# Fitting an antibody to the acidic strands of a Halorussus protein

How does an antibody grip a surface where carboxylates sit among greasy side chains? Burying a charge costs it its water, while a strand's backbone needs precisely placed hydrogen-bond partners. This is the problem posed by our target, a DUF7127 family protein from Halorussus.

Target sequence: MSLKRVSEREDIFARHYQYDDEELLVADLGVADEDASVDVLDDVAIVVVDDEDEPRQLELELPDGGAEAFITNGVLTIGVRR

Starting antibody Fv: VH: QVQLVQSGAEVKKPGASVKVSCKASGYTFANYRIHWVRQAPGQGLEYMGWISFNSGTTNYAQKFQGRVTMTRDTSISTVYMEVRRLRSDDTAVYYCATGRSILAVWGQGTLVTVSS VL: DIVMTQSPSSLSASVGDRVTITCRASQNIRSLLHWYQHEPGKAPKLLIYAASRLAGGVTSRFSGSGSGTDFTLTISTLQPEDFATYYCLQSYRSPYTFGGGTKVDIK

Structures and outcomes alike are computed, not measured, with binding changes reflecting how a structure predictor rates each interface.

HC and LC mark the antibody's heavy- and light-chain residues, numbered sequentially along each chain; unmarked residues are the target's. Each step mutates the incumbent, the best design so far, and is compared with it. The starting design has no reliable pose.

## Step 1: LC Tyr49Lys and LC Leu54Phe

What happens to predicted binding in this variant?

Result: It likely goes down. A framework aromatic becomes a cation and a CDR-L2 leucine grows, but without a trustworthy pose, contacts cannot explain the loss.

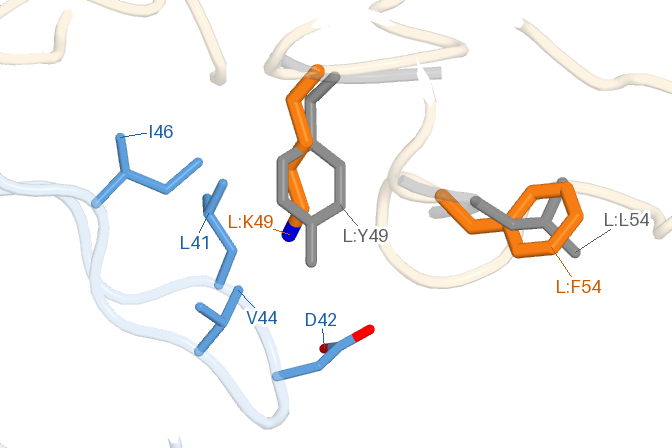
LC Tyr49Lys and LC Leu54Phe near Leu41, Asp42, Val44 and Ile46, with old side chains gray, new ones orange and target residues blue. Throughout, dashed lines are the polar contacts of just the one model drawn; the discussion ignores those that don't recur across predictions.

## Step 2: LC Leu32Tyr and LC Ala50Asn

Quick check on this pair: gain, loss, or wash?

Result: A predicted loss. Both side chains, in CDR-L1 and CDR-L2, become larger and more polar. The pose stays uncertain, and we cannot apportion blame.

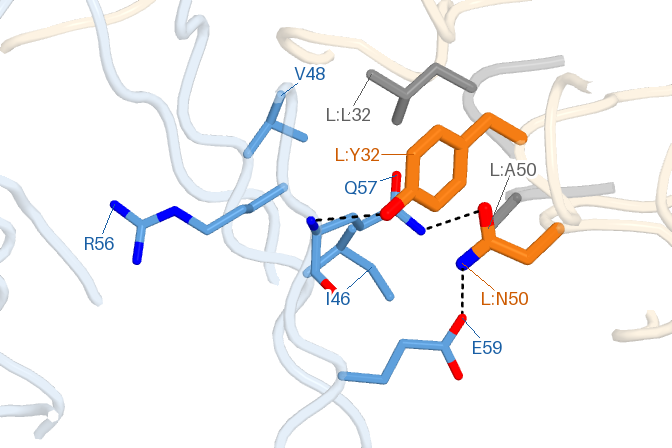
LC Leu32Tyr and LC Ala50Asn near Ile46, Val48 and Gln57.

## Step 3: LC Leu32Tyr

What would you expect from this mutation alone?

Result: Expect weaker binding, likely. Tyrosine is unfavorable by itself, perhaps through its bulk, though there is no dependable pose to check.

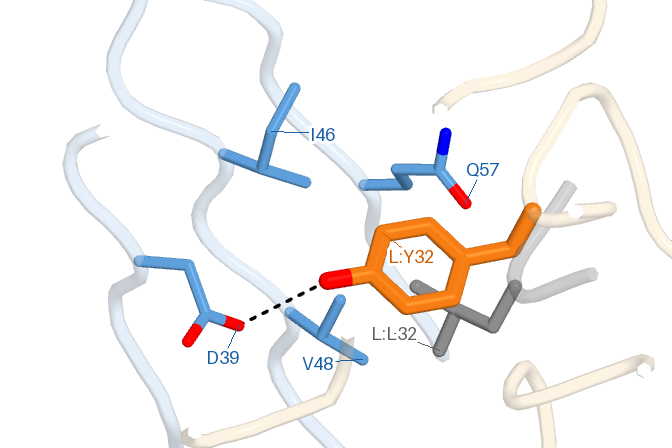
LC Leu32Tyr near Asp39, Ile46, Val48 and Gln57.

## Step 4: LC Arg53Tyr and LC Arg93Asn

May I ask whether these mutations are bad news for binding?

Result: Yes, the prediction is worse. Stripping cations from CDR-L2 and CDR-L3 may reduce attraction to an acidic target, but the pose remains unresolved.

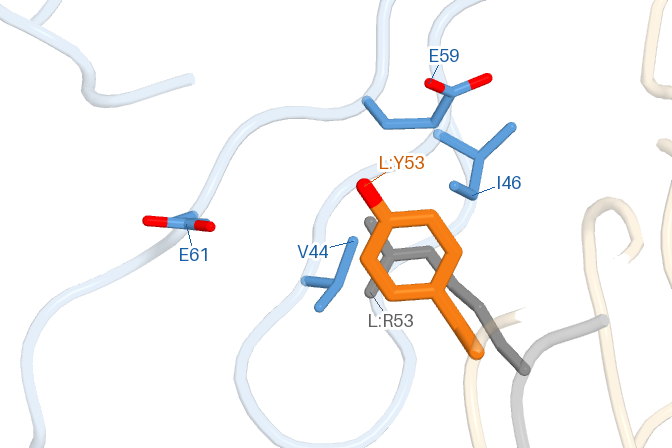
LC Arg53Tyr near Val44, Ile46, Glu59 and Glu61.

## Step 5: HC Asn31Asp and LC Arg53Glu

Could you tell me whether this pair improves affinity?

Result: No, predicted affinity drops. CDR-H1 and CDR-L2 both turn more negative, so repulsion is plausible, although no credible pose shows it.

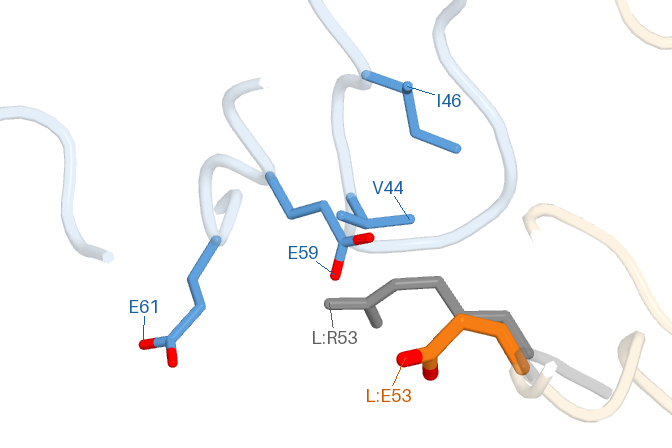
LC Arg53Glu near Val44, Ile46, Glu59 and Glu61.

## Step 6: HC Ala104Ser and LC Tyr96Phe

Do these mutations weaken the interaction?

Result: No, the modelled interaction tightens, and this becomes the incumbent. A credible pose emerges, with HC Ser104 in CDR-H3 against Leu41 and LC Phe96 in CDR-L3 making no lasting target contact. One hydroxyl is added and another removed; we cannot tell which matters.

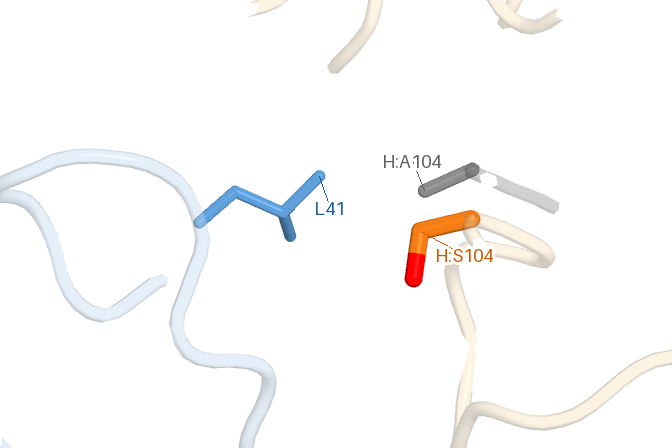
HC Ala104Ser beside Leu41.

## Step 7: LC Leu32Ser and LC Arg53Thr

What happens to binding with these substitutions?

Result: It is predicted to fall sharply, and the pose becomes unreliable. In the incumbent, LC Leu32 covers Val48, while LC Arg53 lies against Val44 and forms a salt bridge with Glu59. Short polar side chains probably supply neither the greasy cover nor the reach.

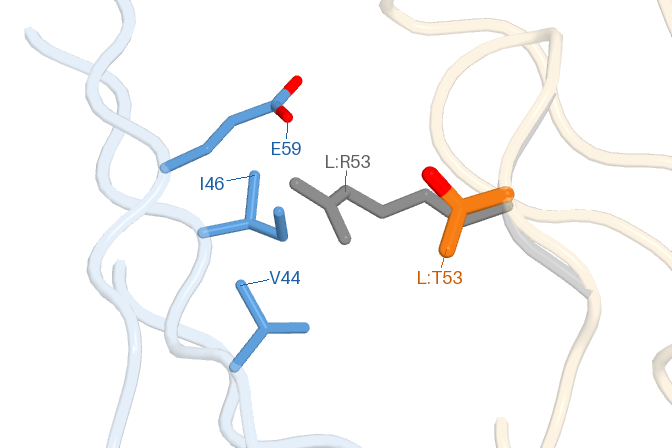
LC Arg53Thr, laid onto the earlier design's pose, near Val44, Ile46 and Glu59.

## Step 8: HC Thr57Arg

Gain, loss, or wash?

Result: A predicted wash, so the incumbent stays. This CDR-H2 position goes from no stable contact to a salt bridge with Glu34 in a target loop. Such a pair may barely repay the water it displaces.

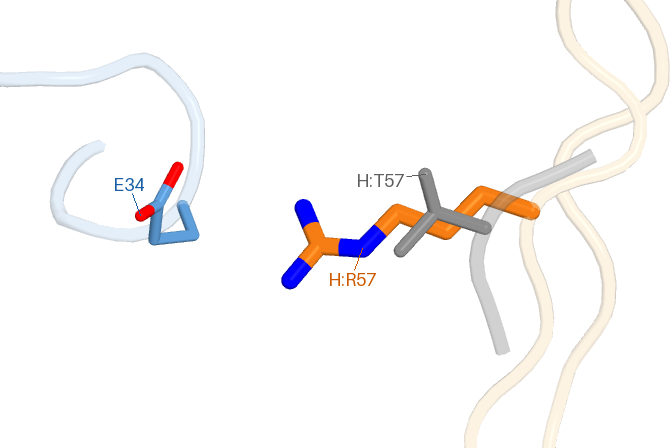
HC Thr57Arg beside Glu34.

## Step 9: HC Ser101Arg

What would you expect from this CDR-H3 mutation?

Result: Expect stronger binding, probably; we carry it forward. Arginine gives up serine's hydrogen bond to Asp39 but keeps the backbone one. It also hydrogen-bonds to Ser37, rests against Val48 and pairs with Asp50. That long reach apparently outweighs hydrogen bonds lost by its neighbors, HC Arg100 and HC Ile102.

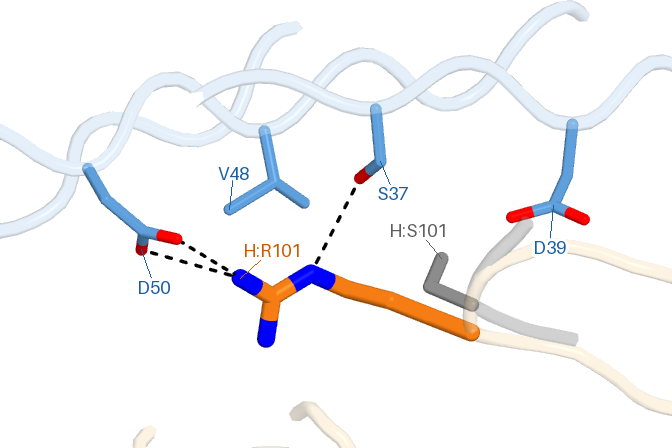
HC Ser101Arg with Ser37, Asp39, Val48 and Asp50.

## Step 10: LC Leu33Phe

Is this mutation, if I may ask, bad news?

Result: Neither good nor bad in the prediction, so the incumbent stands. Neither side chain at this CDR-L1 position engages the target. Elsewhere, LC Arg30 gains a salt bridge with Glu54 while HC Arg101 releases Ser37.

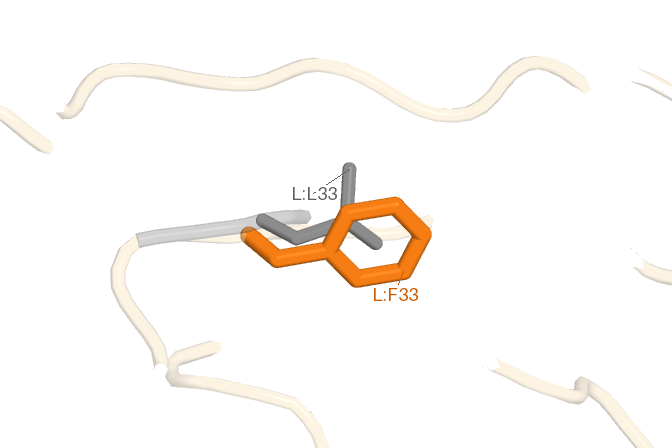
LC Leu33Phe, with no target residue close enough to draw.

## Step 11: HC Arg100Asn

Would you say this mutation improves affinity?

Result: Yes, predicted affinity improves, giving a new incumbent. This CDR-H3 position keeps its contact with Ser37 and its backbone bond to Asp39, and adds a hydrogen bond to the Val38 backbone. A compact amide seems to suit the strand better than a long cation.

Farther off, LC Arg30 pairs with Glu54 and LC Arg93 bonds to the Asp53 backbone, while CDR-H1 loses some contacts with Glu68 and Phe70.

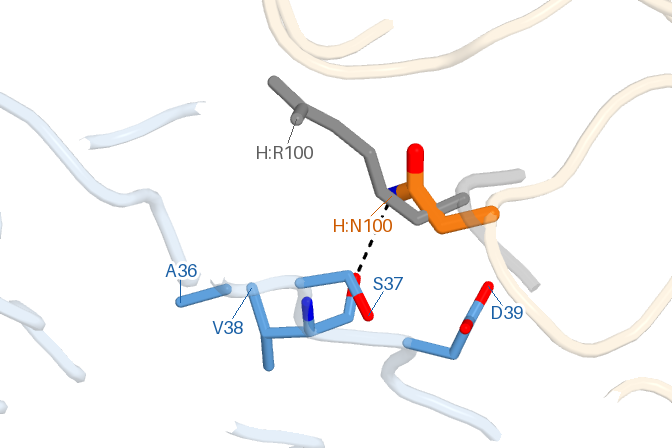
HC Arg100Asn with Ser37, Val38 and Asp39.

## Step 12: HC Phe29Arg and LC Leu54Phe

Does this pair weaken the interaction?

Result: No, the computed interaction is essentially unaffected, and neither mutation is kept. HC position 29, in CDR-H1, trades contact with Glu68 for Phe70. LC position 54 only grazes Asp42 either way.

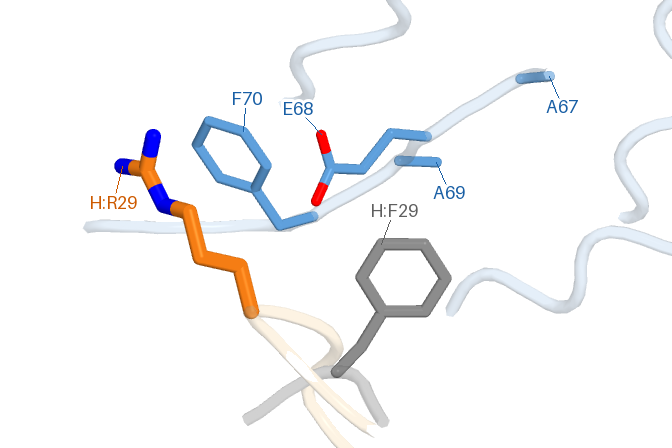
HC Phe29Arg near Glu68 and Phe70.

## Step 13: LC Arg30Tyr and LC Tyr49Lys

Which way does binding move here?

Result: Predicted binding falls steeply. Tyrosine at LC position 30, in CDR-L1, forfeits the Glu54 salt bridge and only brushes the target. LC Lys49 pairs with Asp42 and still touches Leu41, but loses the original tyrosine's contacts with Val44 and Ile46 and its hydrogen bond to the Leu41 backbone. Either mutation could be responsible.

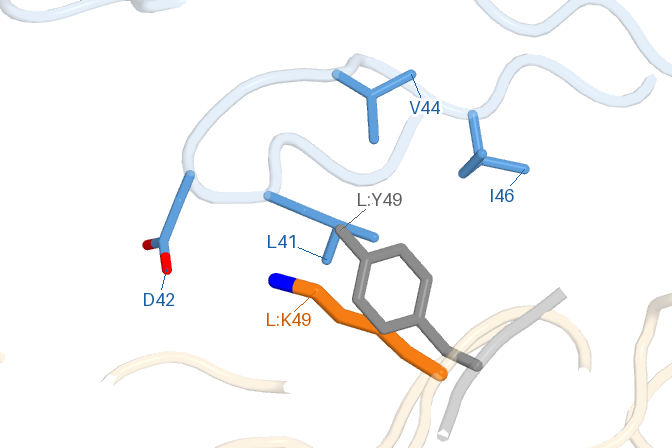
LC Tyr49Lys with Leu41, Asp42, Val44 and Ile46.

## Step 14: HC Thr57Arg and LC Ser94Asp

Another quick check: gain, loss, or wash?

Result: A predicted gain, and both join the incumbent. HC Arg57, previously out of contact as threonine, merely skims Glu34, and LC position 94 in CDR-L3 has no steady contact before or after. These local contacts do not explain the gain, and step 8 tested the arginine in a different background.

Elsewhere, HC Tyr32 bonds to the Val40 backbone, LC Arg30 meets Arg56 and the LC Ser31 backbone bonds to Gln57, while HC Arg101 loses its Asp50 salt bridge.

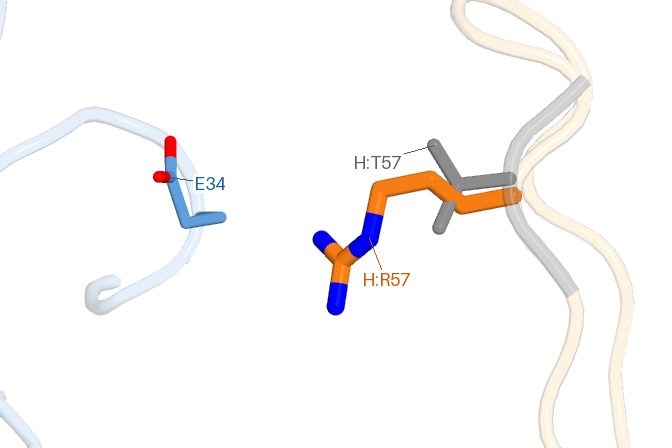
HC Thr57Arg near Glu34.

## Step 15: LC Tyr49Arg

What would you expect from arginine in this framework position?

Result: Expect much weaker binding, likely. Tyrosine covers Leu41 and Ile46; arginine keeps Leu41 and pairs with Asp43 but abandons Ile46. HC Ile102 also loses Leu41, and CDR-L1 lets go of Arg56 and Gln57. This single mutation suggests that a salt bridge cannot replace a ring over this hydrophobic patch.

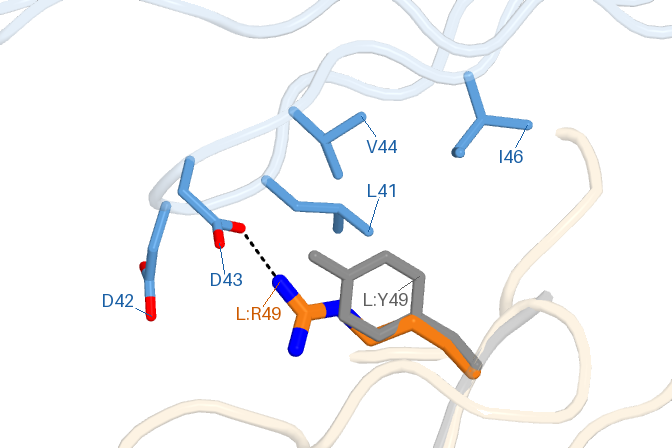
LC Tyr49Arg with Leu41, Asp43 and Ile46.

## Step 16: HC Ser104Arg and LC Tyr49Phe

Might these mutations be bad news for binding?

Result: No, the prediction hardly moves, and the incumbent remains. HC Arg104 leans on Leu41, which serine only grazed. LC Phe49 covers Leu41 and Ile46 and adds Val44, suggesting that tyrosine's hydroxyl is dispensable, at least in this pairing.

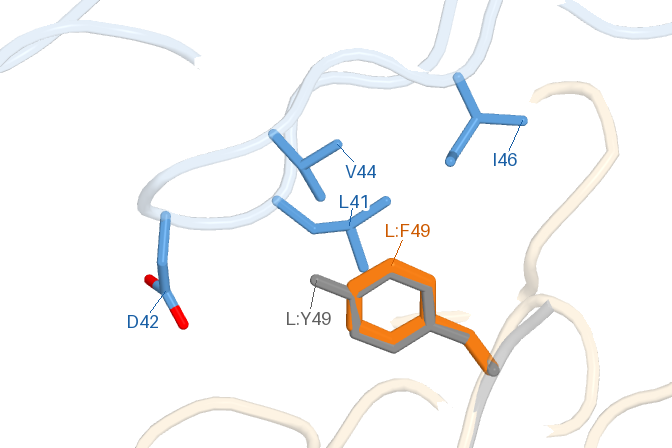
LC Tyr49Phe with Leu41, Val44 and Ile46.

## Step 17: HC Ser104Gly and LC Tyr49Trp

Can you tell me whether this combination improves affinity?

Result: No, predicted affinity drops. HC Gly104 loses the light touch on Leu41. LC Trp49 covers the same residues as phenylalanine, yet CDR-L1 slips from Arg56 and Gln57, even as HC Arg101 regains Asp50. The larger ring may shift the fit, or glycine may loosen CDR-H3.

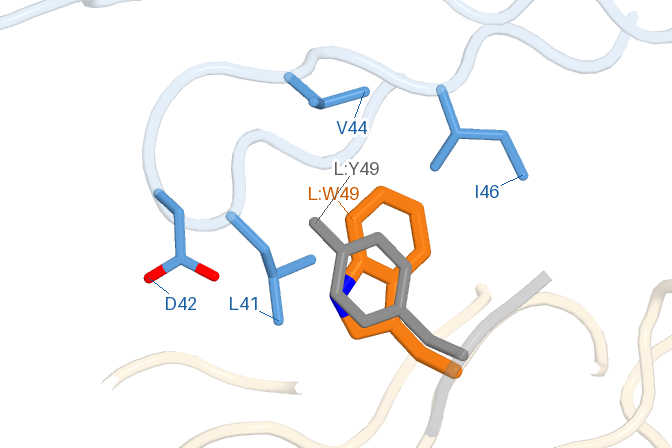
LC Tyr49Trp with Leu41, Val44 and Ile46.

## Step 18: HC Ile102Leu and LC Arg30Ser

Do these substitutions weaken the interaction?

Result: Yes, the modelled interaction weakens. In CDR-H3, leucine retains Asp39 and Leu41 but, branching differently, misses Ile46. LC Ser30 hydrogen-bonds to Gln57 but surrenders arginine's hold on Glu54, Pro55 and Arg56. Either loss may contribute.

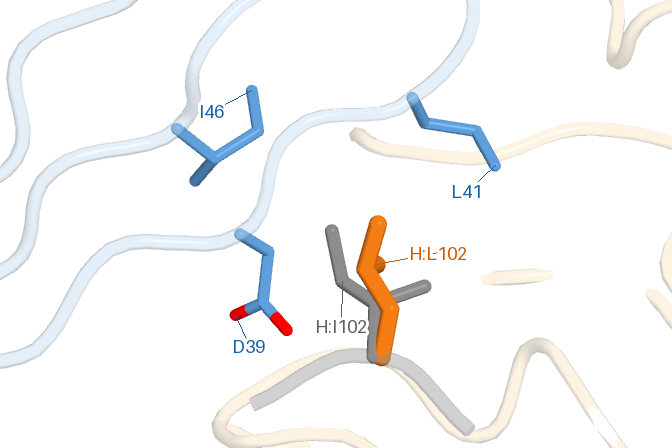
HC Ile102Leu with Asp39, Leu41 and Ile46.

## What this target wants

The best design comes from step 14 and carries HC Thr57Arg, HC Arg100Asn, HC Ser101Arg, HC Ala104Ser, LC Ser94Asp and LC Tyr96Phe. Its predicted binding is far better than the start's, with moderate confidence in the interface.

Final sequence: VH: QVQLVQSGAEVKKPGASVKVSCKASGYTFANYRIHWVRQAPGQGLEYMGWISFNSGRTNYAQKFQGRVTMTRDTSISTVYMEVRRLRSDDTAVYYCATGNRILSVWGQGTLVTVSS VL: DIVMTQSPSSLSASVGDRVTITCRASQNIRSLLHWYQHEPGKAPKLLIYAASRLAGGVTSRFSGSGSGTDFTLTISTLQPEDFATYYCLQSYRDPFTFGGGTKVDIK

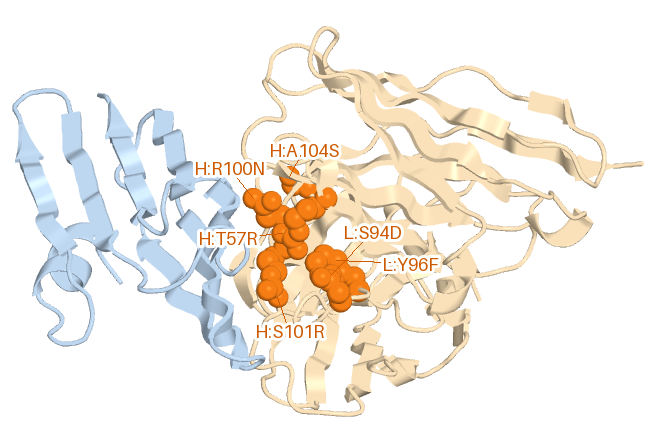
The final complex, with the target pale blue, the antibody pale orange and side chains that differ from the start as orange spheres.

The predictions favor a CDR-H3 that follows the strand from Ser37 to Leu41: a compact amide at HC Asn100 for backbone hydrogen bonding, a long side chain at HC Arg101 reaching Val48, and a branched hydrophobe at HC Ile102.

They also favor covering the greasy strand face, with tyrosine or perhaps phenylalanine at LC position 49 over Leu41 and Ile46, and LC Leu32 over Val48. Around it, LC Arg30 pairs with Glu54 and LC Arg53 with Glu59. Every variant replacing either arginine fares worse, though always with a second mutation present.

The predictions argue against cations at LC position 49, tyrosine at LC position 32, and shrinking LC Leu32 and LC Arg53 together. Even on this acidic target, they do not reward a new salt bridge that costs hydrophobic cover.